The target is an HTH LytTR-type domain-containing protein from Lacihabitans soyangensis, or possibly one domain of it. The site lies toward its C-terminus, where a short strand and its flanking loops run beside a helix. The binder is an antibody Fv.

Target: MKHLPRKQHLELLYHAKDIVSHIESEKNYSCFYLKNGKRILMSYTLSTYQGALESSFIRINRSVLINKSEIVQISKNGVLTNKGENFIISRRRISEVLKHLSFNA

Starting design: VH: EVQLVESGGGLVQPKGSLKLSCATSGFTFSDYFMHWVRQAPGKDLEWVARIATKSQNYATYYAASVKDRITISRDDSQSMLYLEMNSLRSEDTAMYYCVRGISRYFGNVLAFWGQGTTLTVSS VL: EIQMTQTTSSLSASLGDRVTISCRASQDIGFTLNWYQQQPDGAVKLLIYYTSQLQSGVPSRFSGSGSGTDYSLTITNLEQEDIATYFCQQADSNVPTFGGGTKLEIK

Predicted structure:
């Protein structure tokens, strides 16, 4: 992280594991999708948030960082979530994603 | 230590019914998908049924070969898995295994297997 | 239902050998292919899941590869304990299915 986040920004990051379902890239910004259905556009890139949220979120493709608590199943179609959404896992990330989710395997 | 102990197998006449049980210990039963897998003598492994967790509304799936004759169920408070089988046929003769999924993310990865209980259907 | 084919039903090899067991799916299953070992006494053990992820406690001489419809299990430096039947299984659908098995014998 190149800059110290503002207080509200840091507060959201601290609580992200509980209130954010997934994060999508939008050009130079990131769109935080909240579990309550709201969306918040945040000022840093997806790779910056990946570093800040690595304990609770996993990068599955170029444009999506997903909360591990939302994952129901991993299939050939990628990640299926509690809300029934499918997010593709990029081919180059498949091995890394599987290892990350397999600690108790 | 993960333990899965099947019981309730035996000799049953065709068109009869039987309820298999699986007593589990050594893990938080309610967190895992549970499966039944069978193997007829000298034959391949055949997946039979799966039941999901409470968070997925205990969703069930069945192999086509047993659909409408078999019901998988679980009792999370007693850490028990069940398989109720009706209208039994000779092709249901097999060793039946209780199986736990590896984790919540990979529920169809069959990580821990019991020793099995034998069901024999004969007239 | 997705059909899983293991064309080699039995295989003989010497201690210390490398063997490869093949598995083919009737349709694209991505990477959701698992391998199991069944001992002669009937005990079943997960070896590899989702193509290449080694289950805890499984020796590193076991490895898996493949994609799409074609998958392989490789065992190097064969040991006596590897006498078993090996099954593949797809986990892509809600109805996971097994291959017919490959029985491995040591000369």
């Amino acid at each position: 992280m190149k800059h110290l986040p503002r207080k509200q920004h840091l507060e959201l990051l601290y609580h992200a594991k509980d209130i954010v379902s997934h994060i999508e890239s939008e050009k130079n910004y990131s769109c935080f999708y909240l579990k309550n259905g709201k969306r918040i556009l945040m000022s840093y890139t997806l790779s910056t948030y990946q570093g800040a949220l690595e304990s609770s979120f996993i990068r599955i493709n170029r444009s999506v960082l997903i909360n591990k608590s939302e994952i129901v199943q991993i299939s050939k179609n990628g990640v299926l979530t509690n809300k029934g959404e499918n997010f593709i896992i990029s081919r180059r990330r498949i091995s890394e994603v599987l290892k990350h989710l397999s600690f108790n395997a | 230590e993960v333990q899965l102990v099947e019981s309730g197998g035996g000799l049953v006449q065709p068109k009869g019914s039987l309820k298999l049980s699986c007593a589990t210990s050594g893990f938080t039963f309610s967190d895992y998908f549970m499966h039944w897998v069978r193997q007829a003598p000298g034959k391949d492994l055949e997946w039979v049924a799966r039941i999901a967790t409470k968070s997925q509304n205990y969703a069930t799936y069945y192999a086509a070969s047993v659909k409408d004759r078999i019901t998988i169920s679980r009792d999370d408070s007693q850490s028990m898995l069940y398989l109720e089988m009706n209208s039994l046929r000779s092709e249901d003769t097999a060793m039946y295994y209780c199986v736990r999924g590896i984790s919540r993310y990979f529920g169809n990865v069959l990580a821990f297997w019991g020793q099995g209980t034998t069901l024999t259907v004969s007239s | 239902e997705i059909q899983m084919t293991q064309t080699t039903s039995s295989l003989s090899a010497s201690l210390g050998d490398r063997v490869t067991i093949s598995c083919r799916a009737s349709q694209d299953i991505g990477f959701t292919l698992n391998w199991y070992q069944q001992q002669p006494d009937g005990a079943v053990k997960l070896l590899i899941y989702y193509t290449s992820q080694l289950q805890s406690g499984v020796p590193s001489r076991f490895s898996g590869s493949g994609s799409g419809t074609d998958y392989s299990l490789t065992i190097t430096n064969l040991e006596q304990e590897d006498i078993a039947t090996y099954f593949c299984q797809q986990a892509d659908s809600n109805v996971p299915t097994f291959g017919g098995g490959t029985k491995l014998e040591i000369k």

Every structure and outcome here is computed; nothing was measured. Numbering is sequential along each chain. Binder residues are marked VH or VL, and unmarked residues belong to the target. Each mutant is made from, and compared with, the best design so far: the incumbent.

Q: What does VL p.Tyr50Ile do in CDR-L2?

A: It ranks far worse. The tyrosine hydrogen-bonds to the Ile74 backbone and rests against Ile74 and Leu98. Isoleucine has neither its reach nor its hydroxyl, a plausible cause, though the mutant yields no reliable pose to inspect.

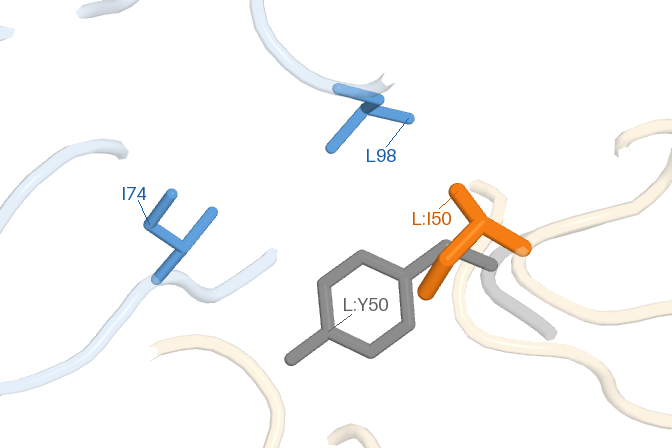
VL p.Tyr50Ile with Ile74 and Leu98, showing the old side chain in gray, the new in orange and target residues in blue. Dashes in these pictures mark polar contacts in a single prediction; the discussion ignores those that don't recur across predictions.

Q: How does VL p.Gly30Leu fare in CDR-L1?

A: Predicted affinity decreases sharply. The glycine only grazes Lys76, and the leucine mutant cannot be placed with confidence. The loop may need glycine's small size or backbone freedom.

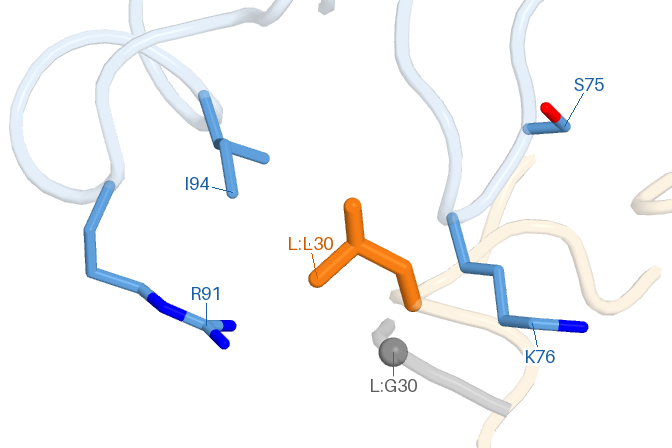
VL p.Gly30Leu with Ser75, Lys76, Arg91 and Ile94.

Q: What happens with VH p.Tyr105Gly in CDR-H3?

A: It ranks about the same, and the incumbent stays. The tyrosine lies against Ile71 and Leu101 and makes a backbone hydrogen bond with Ile74; glycine merely brushes the stretch from Ile71 to Ile74. New contacts, including VH Phe33 against Val72, may compensate.

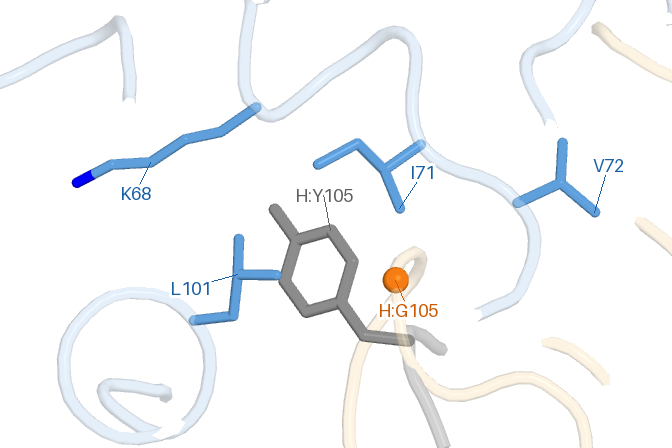
VH p.Tyr105Gly with Lys68, Ile71, Val72 and Leu101.

Q: What comes of VL p.Asp92Glu in CDR-L3?

A: The mutant is a better predicted binder and becomes the incumbent. Glutamate gives up aspartate's salt bridge with Lys76, but still touches that residue, hydrogen-bonds to its backbone and now reaches Ser75. VL Gln53 also gains a hydrogen bond to Ser95. The longer side chain may simply fit this loop better.

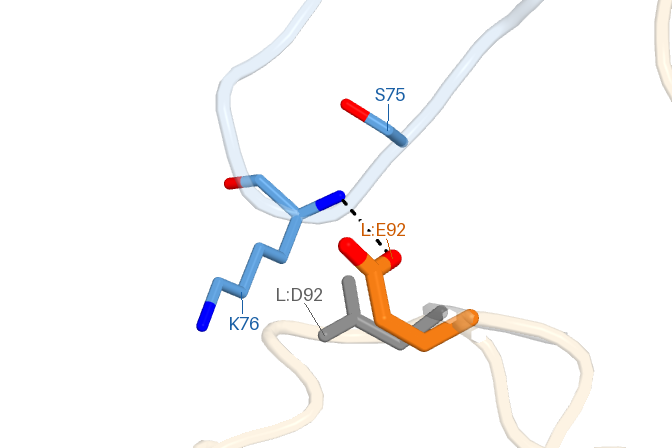
VL p.Asp92Glu with Ser75 and Lys76.

Q: How about VL p.Ile29Tyr in CDR-L1?

A: It ranks worse and is dropped. A faint contact with Lys76 becomes one with Asn77, and the pose shifts. VH Phe33 and VH Arg50 meet Val72, but VH Phe106 leaves Leu98 and Leu101, and VL Phe31 leaves Ile94. The bulky ring seems to cost hydrophobic contact indirectly.

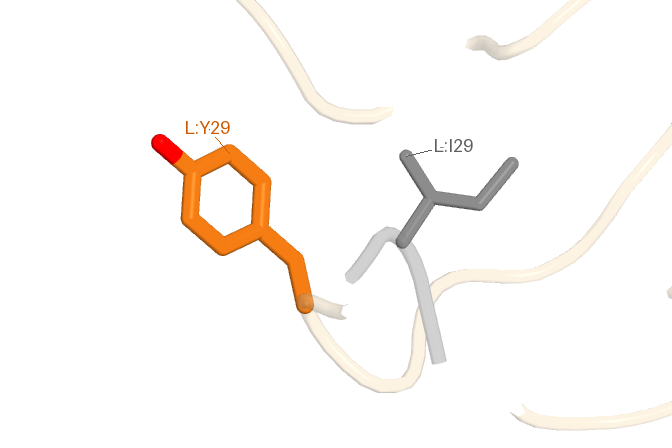
VL p.Ile29Tyr, with the old binder laid onto the new pose and no target residue near enough to draw.

Q: What is the effect of VL p.Gly30Ala?

A: This is a much poorer predicted binder. Where glycine skims Lys76, alanine leaves no trustworthy pose. Since it adds only a methyl group, the trouble with leucine probably goes beyond its bulk.

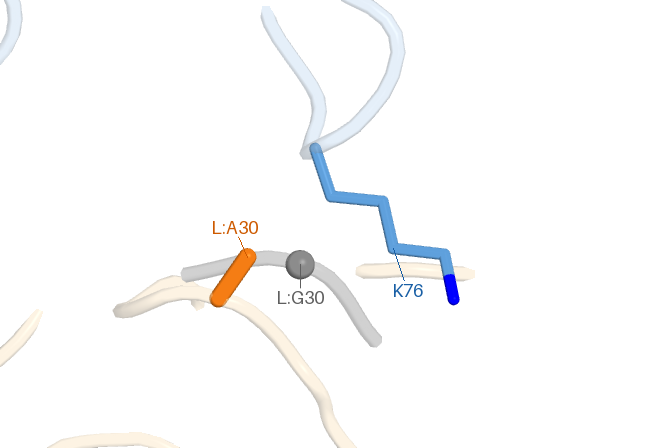
VL p.Gly30Ala with Lys76.

Q: Where does VH p.Ile102Leu in CDR-H3 rank?

A: Predicted affinity increases, and this is the new incumbent. Neither residue touches the target consistently, and VH Tyr105 loses its backbone hydrogen bond with Ile74, so the contacts do not explain the gain. Moving the branch away from the backbone may help the loop settle.

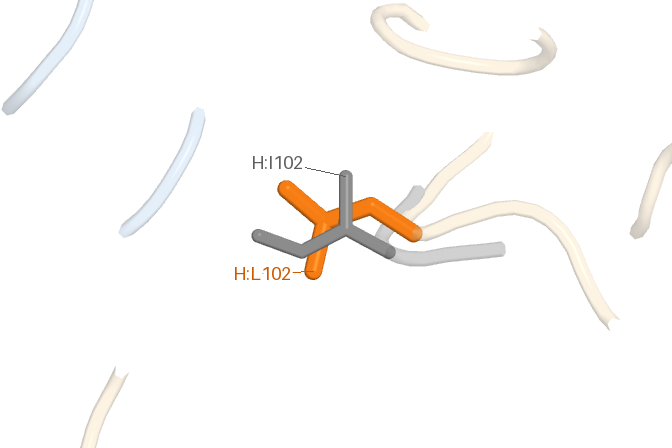
VH p.Ile102Leu, with no target residue near enough to draw.

Q: What follows from VH p.Phe106Leu in CDR-H3?

A: It ranks better and takes over as the incumbent. Phenylalanine contacts Ile74, Leu98 and Leu101, while leucine keeps only Ile74. Around it, VH Leu102 meets Ser102, VH Ser103 hydrogen-bonds to the Leu101 backbone and VH Tyr32 reaches Asn104. Some hydrogen bonds go, including VL Tyr49 to Ser102. A smaller hydrophobe apparently lets the loop engage the end of the helix.

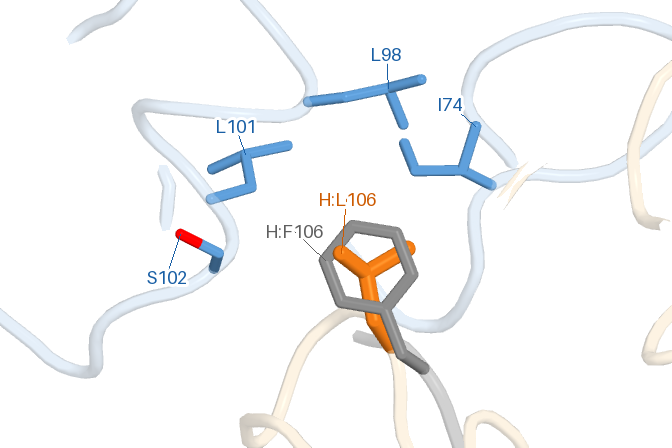
VH p.Phe106Leu with Ile74, Leu98, Leu101 and Ser102.

Q: And VH p.Leu106Arg at the same position?

A: Predicted affinity decreases steeply. Arginine touches Phe103 instead of Ile74, the pose moves, and the newly won contacts with Leu101, Ser102 and Asn104 disappear. A long, charged side chain probably suits this hydrophobic patch badly.

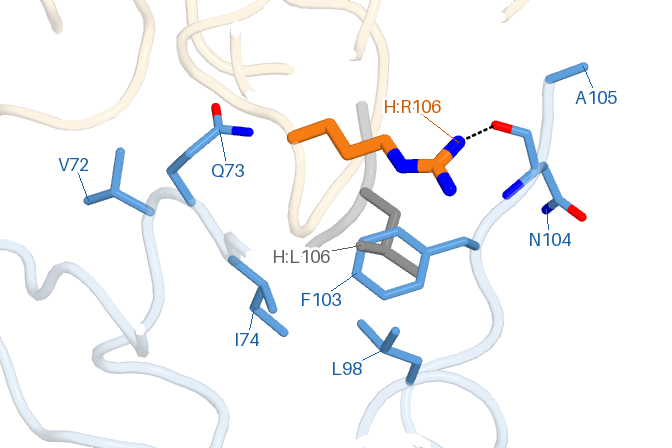
VH p.Leu106Arg with target residues including Ile74, Leu98 and Phe103.

Q: What does VH p.Tyr32Phe change in CDR-H1?

A: The ranking holds roughly level, so tyrosine stays. Both rings sit against Asn104, suggesting that the hydroxyl adds little.

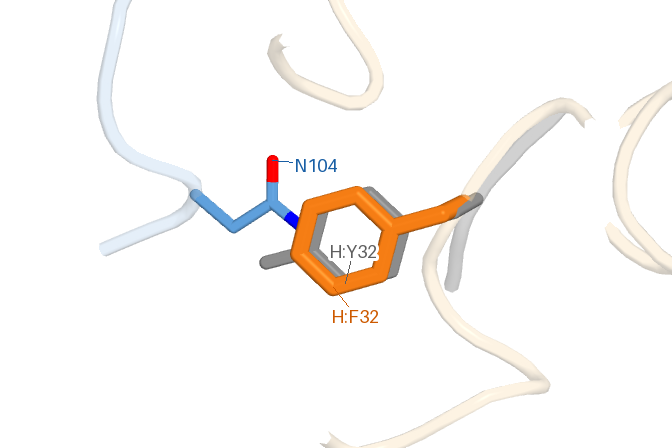
VH p.Tyr32Phe with Asn104.

Q: How does VH p.Leu106Asn compare?

A: It ranks far worse. Asparagine trades leucine's contact with Ile74 for a hydrogen bond to the Leu101 backbone. VL Tyr50 loses its bond to Ile74, and VL Glu92 lets go of Gln73 and Ser75. Asparagine is close to leucine in size, so polarity is the likely problem.

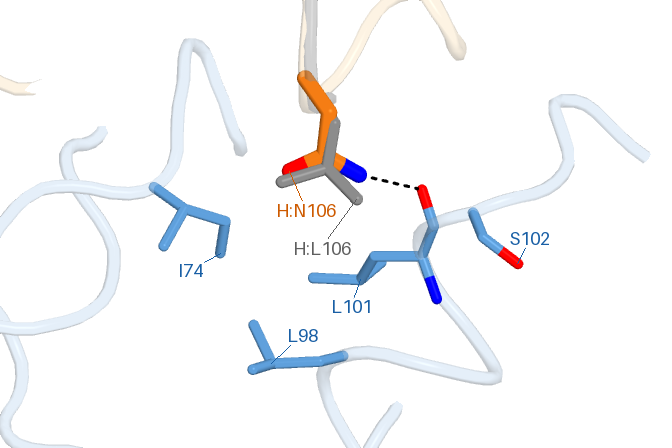
VH p.Leu106Asn with Ile74, Leu98, Leu101 and Ser102.

Q: What results from VH p.Ser103Gln in CDR-H3?

A: A far poorer predicted binder. Serine hydrogen-bonds to the Leu101 backbone and nestles against Ser102 and Phe103; glutamine retains only Ser102. VH Tyr32 and VH Arg104 lose contacts with Asn104, despite gains along the strand. Glutamine is probably too long to make serine's close-range bond.

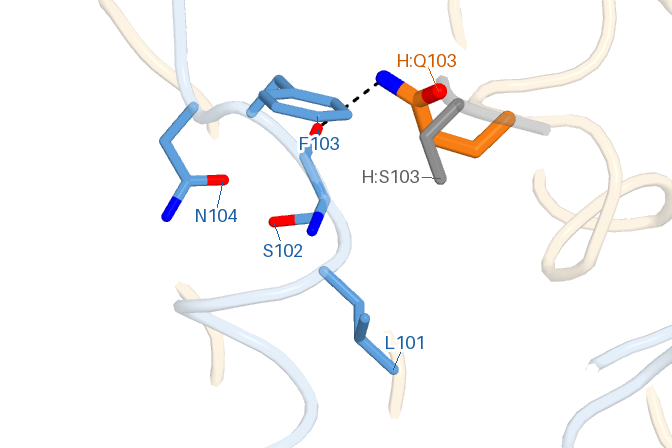
VH p.Ser103Gln with Leu101, Ser102, Phe103 and Asn104.

Q: What about VL p.Gln53Leu in CDR-L2?

A: Predicted affinity is essentially unchanged, and glutamine is kept. Leucine forfeits the hydrogen bond to Ser95, still lies against Ser95 and Leu98, and adds Lys99. Extra packing along the helix may offset the lost bond.

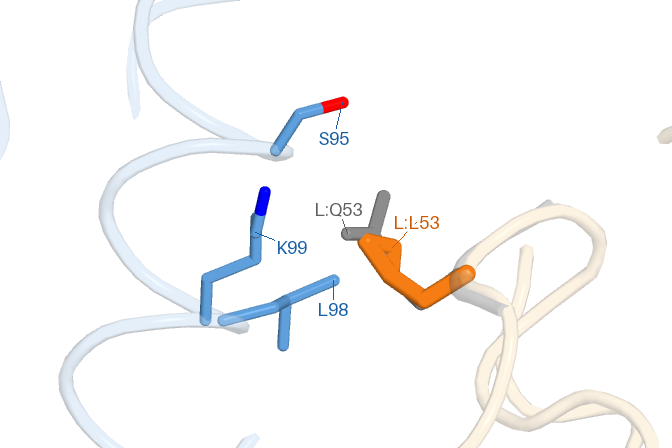
VL p.Gln53Leu with Ser95, Leu98 and Lys99.

Q: How does VH p.Tyr105Val turn out?

A: It ranks on a par with the incumbent, which stays. Valine keeps tyrosine's contacts with Ile71 and Leu101, and exchanges Lys68 for Gln73 and Ile74. Together with the glycine result, this suggests the ring is dispensable.

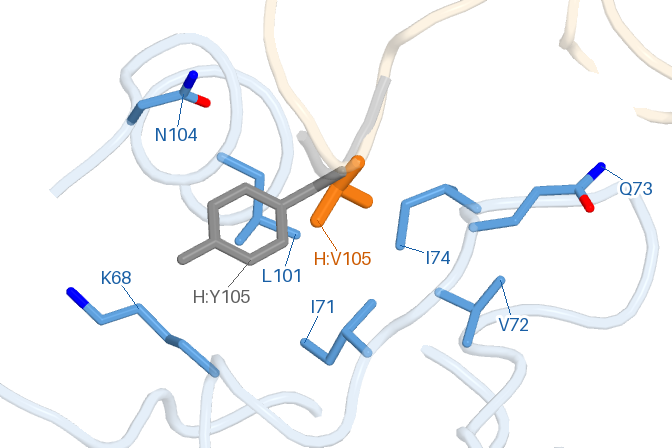
VH p.Tyr105Val with target residues including Lys68, Ile71, Ile74 and Leu101.

Q: What does VL p.Thr32Asn bring to CDR-L1?

A: Predicted affinity decreases, so threonine remains. Its contact with Ser75 gives way to a hydrogen bond from asparagine to the Ile74 backbone, while neighboring VL Phe31 loses Ile74, Ile94 and Leu98. The new bond seems poor compensation for that hydrophobic packing.

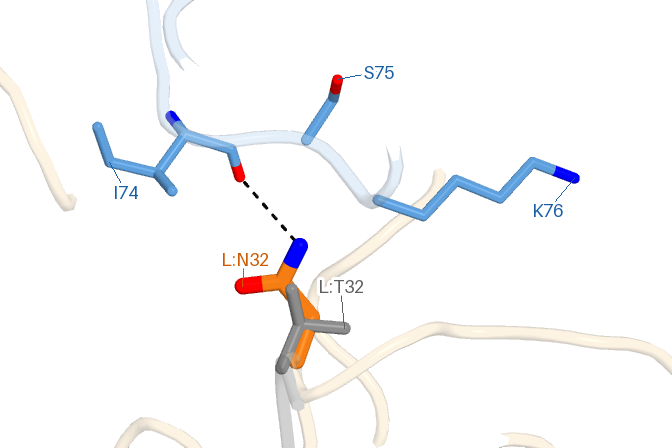
VL p.Thr32Asn with Ile74, Ser75 and Lys76.

Q: How does VL p.Gly30Ser perform?

A: It ranks much worse. Serine presses against Lys76, which glycine hardly reaches, but VL Phe31 comes away from Ile74 and Ile94. With leucine and alanine also faring badly, glycine may be what lets the loop position that phenylalanine.

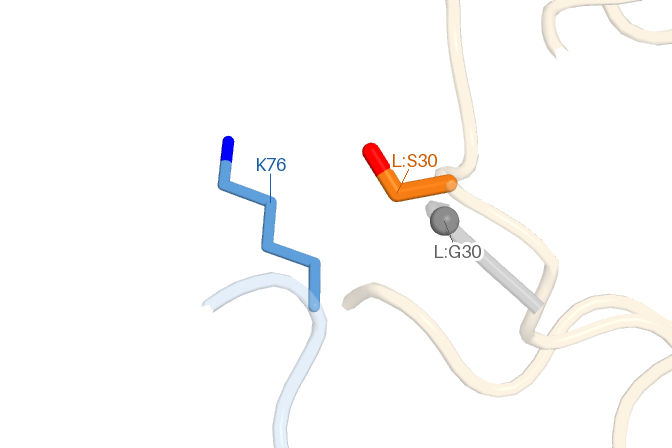
VL p.Gly30Ser with Lys76.

The best design overall carries VH p.Ile102Leu + VH p.Phe106Leu + VL p.Asp92Glu. It is a far better predicted binder than the starting design, and its interface is modelled with confidence.

Final design: VH: EVQLVESGGGLVQPKGSLKLSCATSGFTFSDYFMHWVRQAPGKDLEWVARIATKSQNYATYYAASVKDRITISRDDSQSMLYLEMNSLRSEDTAMYYCVRGLSRYLGNVLAFWGQGTTLTVSS VL: EIQMTQTTSSLSASLGDRVTISCRASQDIGFTLNWYQQQPDGAVKLLIYYTSQLQSGVPSRFSGSGSGTDYSLTITNLEQEDIATYFCQQAESNVPTFGGGTKLEIK

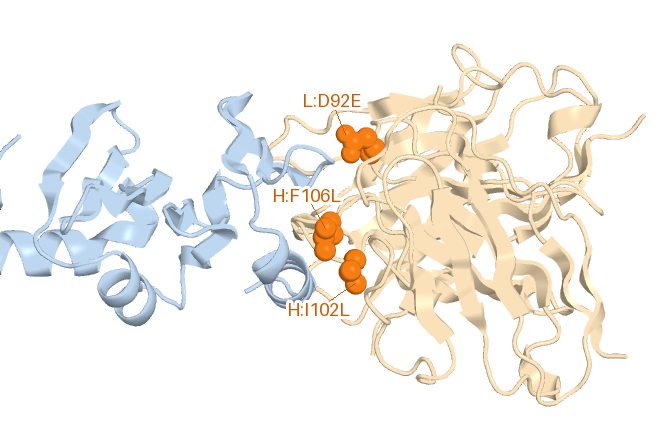
The final complex, with the target in pale blue, the binder in pale orange and side chains that differ from the start as orange spheres.

What does this target want? The predictions favor hydrophobic cover for Ile74, Ile94 and Leu98, supplied by VL Phe31, VL Tyr50 and a medium-sized nonpolar residue at VH 106, where leucine does best. They also favor hydrogen bonds to exposed target backbone: VL Tyr50 to Ile74, VL Glu92 to Lys76 and the small VH Ser103 to Leu101. Glycine at VL 30, isoleucine at VL 29, threonine at VL 32 and leucine at VH 102 appear to support that arrangement.

VH 105 is permissive, VL 53 accepts glutamine or leucine, and VH 32 takes tyrosine or phenylalanine. The predictions argue against any side chain at VL 30, a bulky ring at VL 29, losing the tyrosine at VL 50, a longer residue at VH 103, and polar or charged residues at VH 106. A new hydrogen bond is predicted to be a poor trade when it costs the packing around Ile74.